# Reshaping a minibinder against a MarR family regulator

The surface our binder covers is mostly helical: a stretch of small and greasy side chains, an adjoining loop carrying an aspartate, and several arginines. It belongs to a bacterial DNA-binding transcriptional regulator of the MarR family, and the binder has 79 residues in three helices.

Target: MTSTDATEPETHGSAAAERDPVEVVVGAARVFSAVTAESIAQAGDSVTLPQLRVLTLTATRGALSNGEIASALGVHISNASRLCERLVQAGLLARRDSPSDRRQVQLTITERGTQLLETVTDHRRAVFTEVLGLLPASQQAALSDALADFTRAADQVLRAPRAYLP

Starting binder: GDDDDDDDEDDRRYLRVQRRKRELAREIRRRLGPEDARELSFAVSAEFLAIYYMAGDAEEFEEAFDRLERAVRRILRRR

Predicted complex (target, then binder):
């Protein structure tokens, strides 16, 4: 199956000479997306995808108001408030009044919420650990350096408010 | 209220699609050999997130998943 067209690989052009860096990145992005989707499935039917984004955001940034969650996710504050209410009802977020500003409700992830996220992030870590283990150590180091540089460059181009999936 | 009912319906739609995706993955493994099943499941998982990000609401998400599911079932029928 890997070689339906094995007789027509670019025999003059070695694989190294034929790689388009953009196509390589697009291919890798599909790998990252697929692994993320499979890892999210480890949470089962416990939360919706939008709810999982809120959990990830609060785990990453700590206590946040409804407004801060809405801004970070690019959604209306009424939507953020409803997502947070569902998560509080499920025991995955806790609401707290700010001692210094009683008009702001802060939301923080609970132990149960953290454990749910860990099922997702542990799965993703395990998959990537296995994939990297198939590479020689020198290639792992080179890949790590290249991906760190890519991420830094991407941060300059993107305003990444949508990166809150585990 | 009607607004509250709409939010509950959105949650039900998301959960339904998430469940259907899990069931589709099981069907793929049942119908195909392990190598082919891994390849198709990989593509479905990648497209699942793309559909989620591109959809503007729960209804659009469900409609896009319906199309993906139909495409996958067409592939399964040829095998």
């Amino acid at each position: 199956m890997t070689s339906t067209d094995a007789t027509e690989p670019e025999t003059h052009g070695s694989a190294a000479a034929e790689r388009d860096p953009v196509e390589v990145v697009v291919g890798a992005a599909r790998v990252f997306s697929a692994v993320t989707a499979e890892s999210i499935a480890q949470a089962g039917d416990s939360v919706t995808l939008p709810q999982l984004r809120v959990l990830t955001l609060t785990a990453t940034r700590g206590a946040l108001s409804n407004g801060e969650i809405a801004s970070a996710l690019g959604v209306h504050i009424s939507n953020a408030s409803r997502l947070c209410e569902r998560l509080v009802q499920a025991g995955l977020l806790a609401r707290r009044d700010s001692p210094s500003d009683r008009r702001q409700v802060q939301l923080t992830i609970t132990e149960r919420g953290t454990q749910l996220l860990e099922t997702v992030t542990d799965h993703r870590r395990a998959v990537f650990t296995e994939v990297l283990g198939l590479l020689p150590a020198s290639q792992q180091a080179a890949l790590s350096d290249a991906l760190a540089d890519f991420t830094r460059a991407a941060d300059q181009v993107l305003r990444a408010p949508r990166a809150y999936l585990p | 209220g009607d607004d509250d009912d709409d939010d509950d319906e959105d949650d039900r739609r998301y959960l339904r699609v998430q469940r259907r995706k899990r069931e589709l993955a099981r069907e793929i493994r049942r119908r195909l050999g392990p190598e082919d099943a891994r390849e198709l499941s990989f593509a479905v998982s990648a497209e699942f997130l793309a559909i989620y990000y591109m959809a503007g609401d729960a209804e659009e998400f469900e409609e896009a998943f319906d199309r993906l599911e139909r495409a996958v079932r067409r592939i399964l029928r040829r095998r």

Every structure and every verdict on binding here comes from computation, not experiment. Each variant is compared with the parent sequence, meaning the best design up to that point.

## D10R + L49I

We begin with binder Asp10, which has no steady partner, and binder Leu49, which rests on target Ser33, Thr36 and Ala37. D10R + L49I strengthens predicted binding, and this becomes the parent sequence.

Ile49 keeps those neighbors, and binder Tyr52 now reaches target Leu165. Arg10 sits near target Arg82, an unpromising pairing of like charges. Perhaps branched isoleucine fits this shallow surface better, but we cannot separate the two mutations.

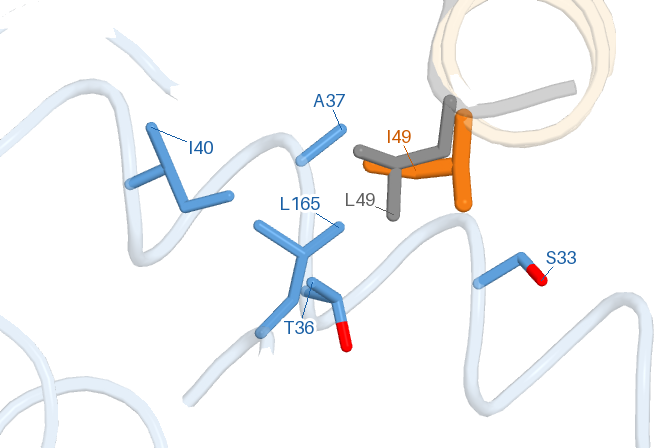
L49I beside target Ser33, Thr36 and Ala37, with the old side chain gray, the new one orange and target residues blue. The close-ups each come from a single predicted structure, whose polar contacts are dashed; the text goes by what most predictions agree on, which may be fewer bonds.

## D7K + D8K + A43S

Binder Asp7 and Asp8 form salt bridges with target Arg82 and Arg86, respectively, while Ala43 grazes target Arg30. These mutations leave a much weaker predicted binder.

The variant has no reliable placement on the target. The likely trouble is charge reversal: lysines facing arginines turn attraction into repulsion.

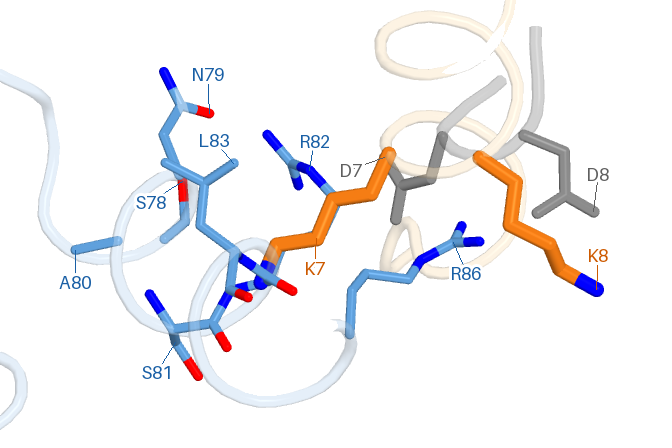
D7K + D8K near target Arg82 and Arg86, overlaid on the parent's pose.

## D7Y + R22M + F42L

Besides Asp7, we change binder Arg22, which pairs with target Asp45, and Phe42, which covers target Arg30, Val31 and Ala34. Now, when it comes to this trio, modelled binding gets far worse.

No convincing complex emerges. Neutral tyrosine and methionine cannot make salt bridges, and leucine offers less surface than phenylalanine; any of these could contribute.

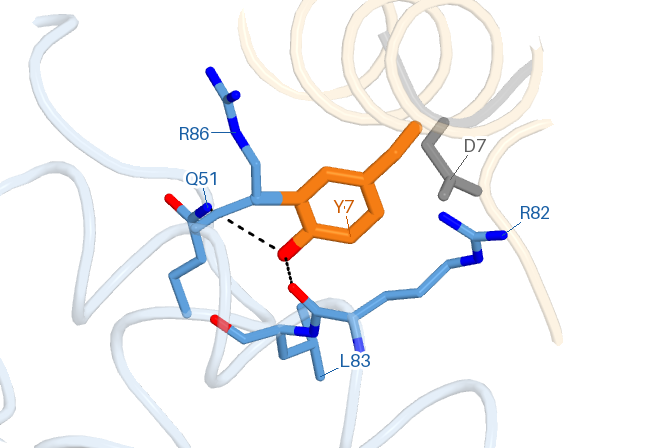
D7Y near target Arg82 and Arg86.

## Q18L + F42I

Binder Gln18 hydrogen-bonds to the backbone of target Val47 and Leu49, and Phe42 lies over target Val31 and its neighbors. For Q18L + F42I, expected binding is much lower.

The pose becomes uncertain. Leucine is about glutamine's size but has no amide, so it may leave those backbone groups unsatisfied. Losing the aromatic ring could also matter.

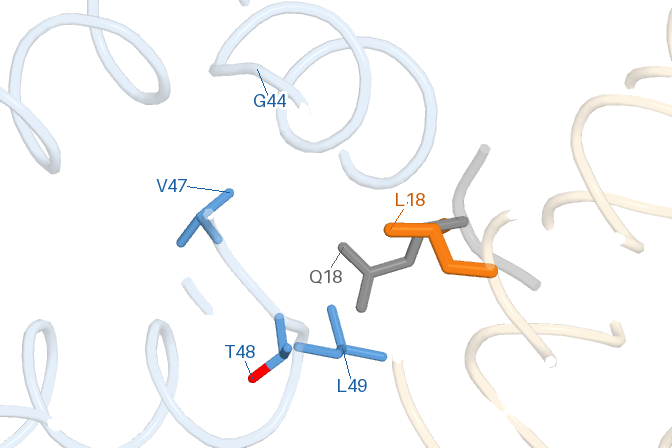
Q18L beside target Val47, Thr48 and Leu49.

## Q18L + F42E + A46L

Here Gln18's backbone bonds and Phe42's packing are changed along with binder Ala46, which brushes target Arg30, Ser33 and Ala34. Looking at this combination, the computed verdict is strongly unfavorable.

We get no trustworthy docking. Beyond the missing amide, glutamate brings charge to a partly greasy patch, and Leu46 may crowd the target helix.

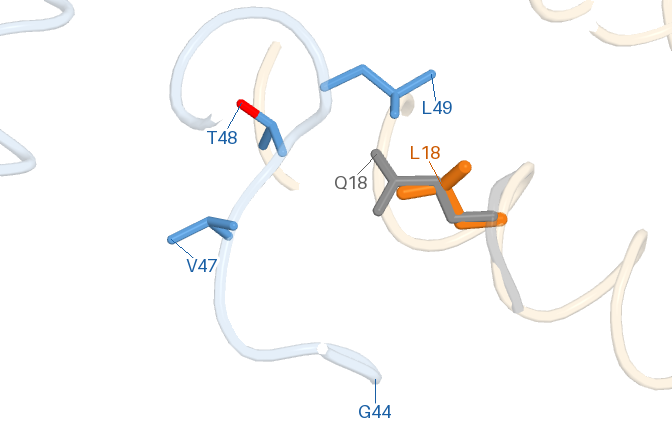
Q18L near target Val47 and Leu49, superimposed on the parent's pose.

## R10Y + Y53F

Binder Arg10 lies near target Arg82, and binder Tyr53 leans on target Leu165. R10Y + Y53F sharply weakens predicted binding.

Tyr10 just reaches target Leu83, and Phe53 packs against target Ala163 and Leu165. Elsewhere, binder Asp11 loses its packing on target Thr48, and Tyr52 lets go of Leu165. That suggests a shifted fit, though the contacts hardly explain so large a drop.

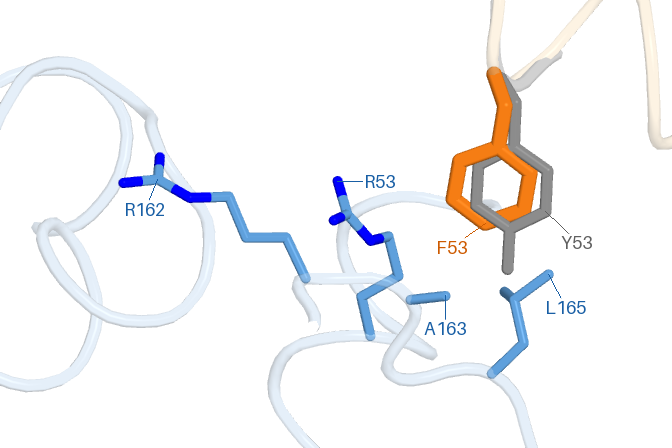
Y53F beside target Ala163 and Leu165.

## D7Y + L15T + F42N

Binder Leu15 rests against target Asp45 and Thr48, Asp7 pairs with target Arg82, and Phe42 covers target Val31. Changing all three leaves a far weaker binder, by prediction.

Its position on the target is unresolved. Plausibly, smaller polar residues at 15 and 42 give up packing just as a salt bridge disappears.

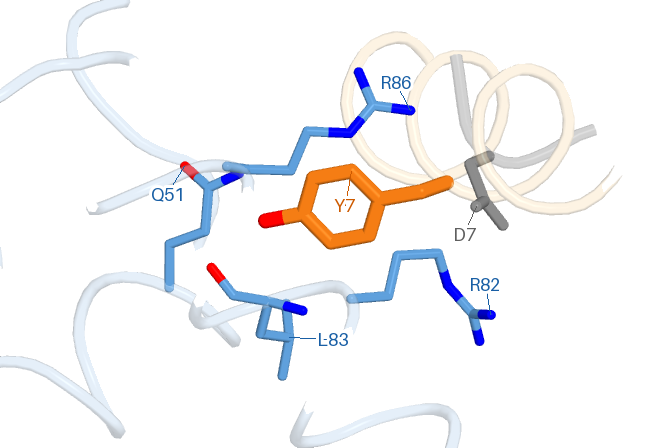
D7Y near target Arg82 and Arg86, laid over the parent's pose.

## R22K + Y53I + F61V

Binder Arg22 bridges to target Asp45 and touches Ala41 and Gly44; binder Tyr53 and Phe61 meet target Leu165 and Leu49, respectively. When it comes to these mutations, computed binding gets much worse.

No dependable arrangement appears. Lysine keeps the charge but lacks arginine's broad hydrogen-bonding head, and valine may be too short to reach the target's Leu49.

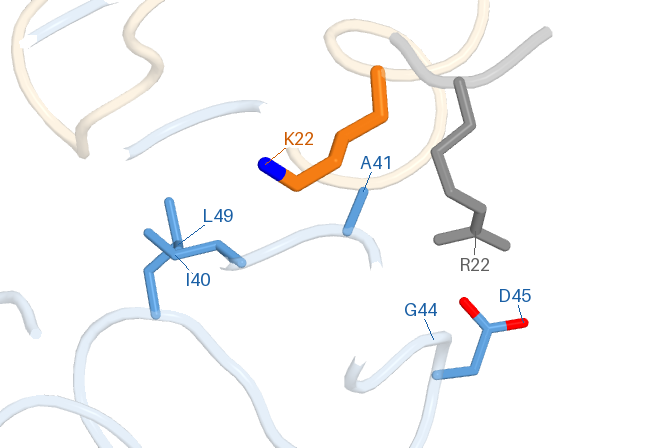
R22K near target Ala41, Gly44 and Asp45, placed in the parent's pose.

## A43E + I49R + F61L

Binder Ala43 skims target Arg30, Ile49 sits on target Ser33, Thr36 and Ala37, and Phe61 touches the target's Leu49. For this variant, predicted binding is far lower.

It finds no clear seat. One suspect is Arg49, a long, charged side chain pressed against small, uncharged residues, although the other mutations may share the blame.

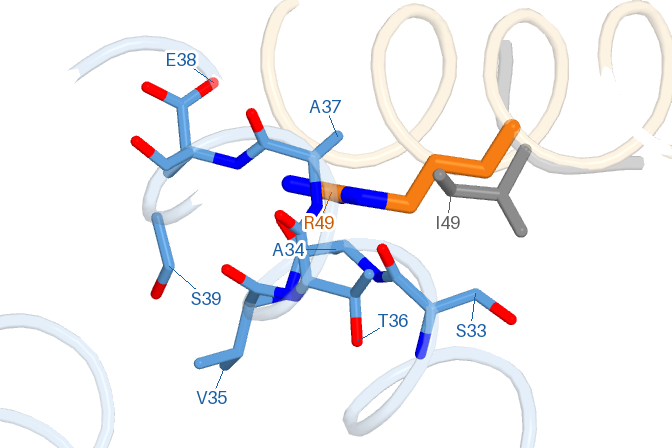
I49R near target Ser33, Thr36 and Ala37, overlaid on the parent's pose.

## A43D + S45N + Y52F

Binder Ala43 is close to target Arg30, and Ser45 touches target Ala34 and hydrogen-bonds to Glu38. Binder Tyr52 lies among target Leu49, Pro50, Arg53 and Leu165. Looking at these mutations, the modelled verdict is favorable, and we carry all three forward.

Asp43 forms a salt bridge with Arg30, Asn45 trades the Glu38 bond for packing on target Ala37, and Phe52 keeps the ring's neighbors. Binder Tyr53 also gains a hydrogen bond to the Leu165 backbone. The new charge pair is an appealing explanation, but it is not tested alone.

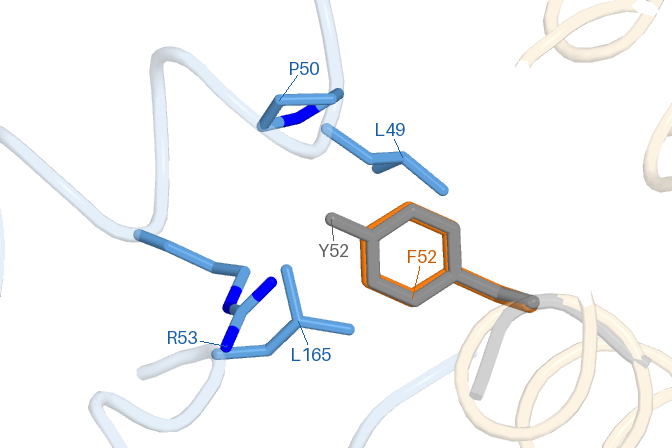
Y52F among target Leu49, Pro50, Arg53 and Leu165.

## G33R + E47D + R77A

Binder Gly33, in a loop, and Arg77 have no lasting target contact, while Glu47 pairs with target Arg30. G33R + E47D + R77A is expected to weaken binding greatly.

The complex is poorly defined. Shorter aspartate may miss Arg30, or the loop may need glycine's flexibility to position the binder's helices.

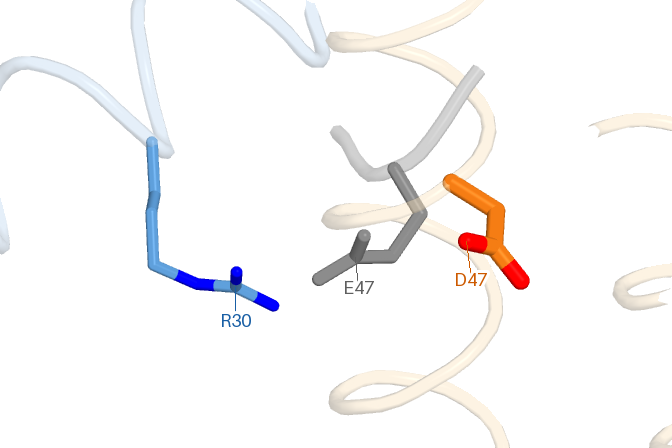
E47D near target Arg30, superimposed on the parent's pose.

## D4Q + K21M + F48M

Binder Asp4 and Lys21 lightly touch target Arg86 and Ala37, respectively, and Phe48 packs against the target's Leu49. These mutations leave a much weaker binder in the model.

Gln4 still grazes Arg86, but neither methionine holds a contact. Binder Arg22 gains a hydrogen bond to the target Gly44 backbone, while Ala46 loses contact with target Arg30. Flexible methionine may be a poor substitute for the ring beside Leu49.

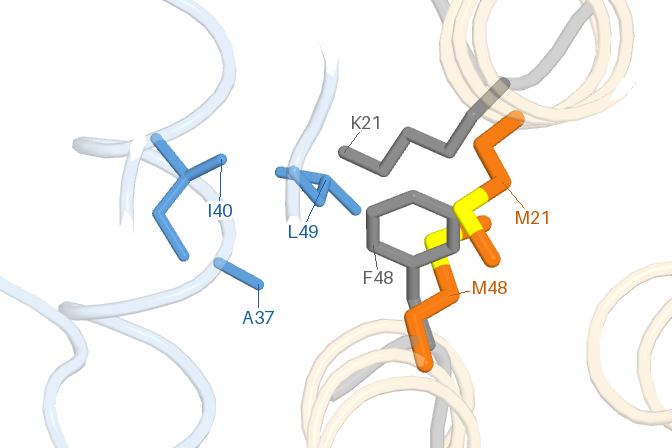
F48M + K21M near target Ala37, Ile40 and Leu49.

## D7E + Q18M + F61T

Binder Asp7 pairs with target Arg82, Gln18 grips the target backbone at Val47 and Leu49, and Phe61 touches that same leucine. Now, when it comes to this set, predicted binding gets far worse.

No pose stands out as credible. Glutamate preserves the charge, so suspicion falls more on methionine's missing amide and threonine's short reach.

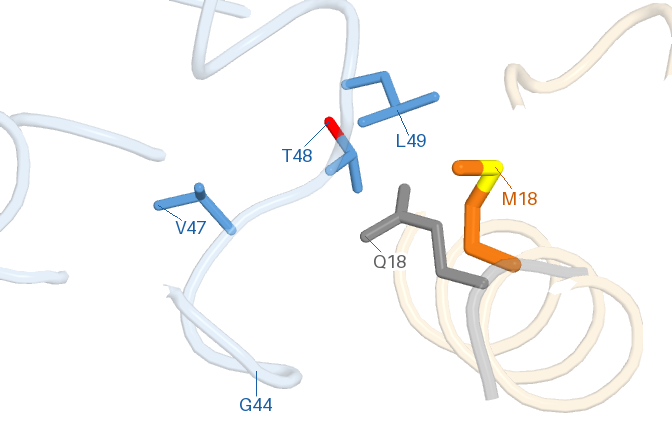
Q18M near target Val47 and Leu49, laid over the parent's pose.

## R19K + D43E + F52I

Binder Arg19 and Asp43 form salt bridges with target Asp45 and Arg30, respectively, and Phe52 spans target Leu49, Pro50, Arg53 and Leu165. For these mutations, computed binding is much lower.

Glu43 keeps its bridge, but Lys19 only brushes Asp45, and Ile52 loses Pro50 and Arg53. Binder Tyr53 drops its backbone bond, with some new packing nearby. The lost bridge and smaller footprint probably outweigh that gain.

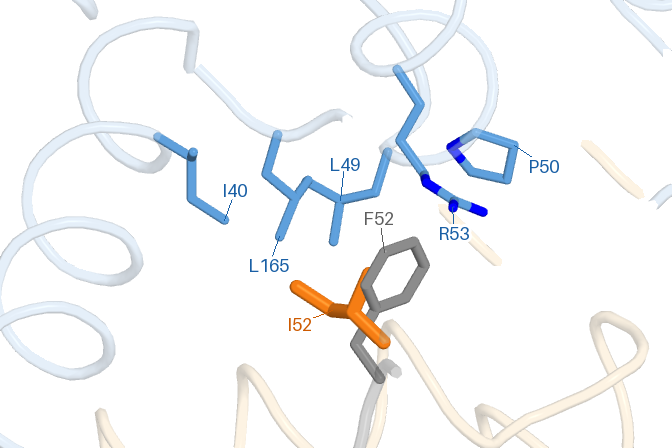
F52I among target Leu49, Pro50, Arg53 and Leu165.

## K21H + E39R + Y53E

Binder Lys21 skims target Ala37, and Glu39 has no steady partner. Binder Tyr53 packs against target Tyr164 and Leu165 and bonds to the latter's backbone. Looking at this variant, the predicted verdict is favorable, and it becomes the parent sequence.

His21 still skims Ala37, while Arg39 and Glu53 make no stable contact. Binder Arg22 adds packing on target Ala41 and a hydrogen bond to the Gly44 backbone. That may help, but the contacts do not clearly explain the gain.

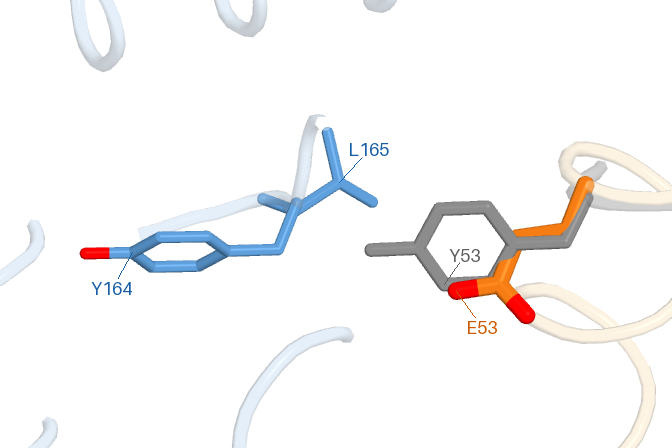
Y53E near target Tyr164 and Leu165.

## L15V + F42Q + N45F

Binder Leu15 meets target Asp45 and Thr48, Phe42 covers target Arg30, Val31 and Ala34, and Asn45 touches target Ala34 and Ala37. Together, these mutations severely weaken modelled binding.

The docking is unreliable. A ring at 45 may be too bulky against the alanines, while positions 15 and 42 lose greasy surface.

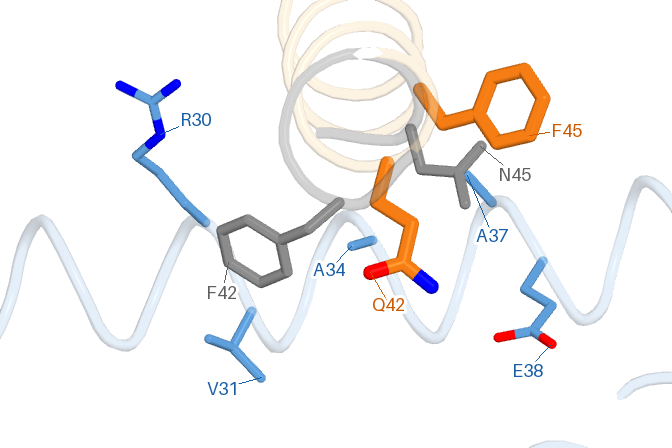
F42Q + N45F near target Val31, Ala34 and Ala37.

## D8P + R22Y + A46V

Binder Asp8 pairs with target Arg86, Arg22 holds target Ala41, Gly44 and Asp45, and Ala46 grazes target Arg30, Ser33 and Ala34. These mutations leave a weaker predicted binder, so the parent stays.

Pro8 merely packs against Arg86, Tyr22 has no steady contact, and Val46 touches Arg30. The added packing probably cannot repay the lost salt bridges, and proline may disturb the helix.

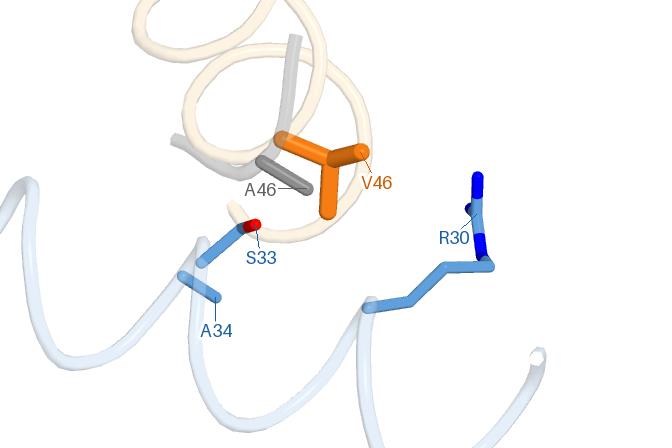
A46V near target Arg30, Ser33 and Ala34.

## What this target asks of a binder

The best design combines D10R + L49I, A43D + S45N + Y52F and K21H + E39R + Y53E. It has a confidently modelled interface and is predicted to bind far better than the start.

Final binder: GDDDDDDDERDRRYLRVQRRHRELAREIRRRLGPEDARRLSFDVNAEFIAIFEMAGDAEEFEEAFDRLERAVRRILRRR

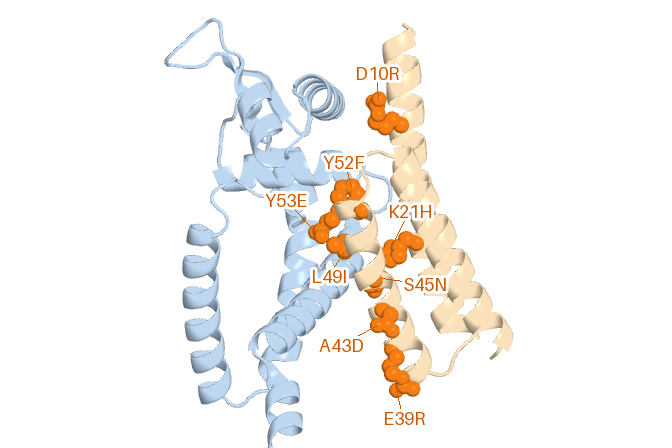
The final complex, with the target pale blue, the binder pale orange and side chains changed from the start as orange spheres.

Because mutations always came in groups, advice on any single position is an inference. The predictions favor complementary charges: binder aspartates at 7, 8 and 11 facing target Arg82 and Arg86, another at 43 facing Arg30, and arginines at 19 and 22 facing Asp45. They also favor Gln18, whose amide bonds to the target backbone.

For packing, they favor binder phenylalanines at 48, 52 and 61 around the target's Leu49, with Tyr14 and Leu15 against target Thr48. Along the target helix, they favor Phe42 over Val31, isoleucine at 49 and compact residues at 45 and 46. Position 53 can do without a ring, at least alongside His21 and Arg39.

What the predictions advise against is reversing or removing the paired charges, swapping the paired arginines for lysine, making position 18 greasy, putting charge at 49, or giving up the rings at 42, 48, 52 and 61.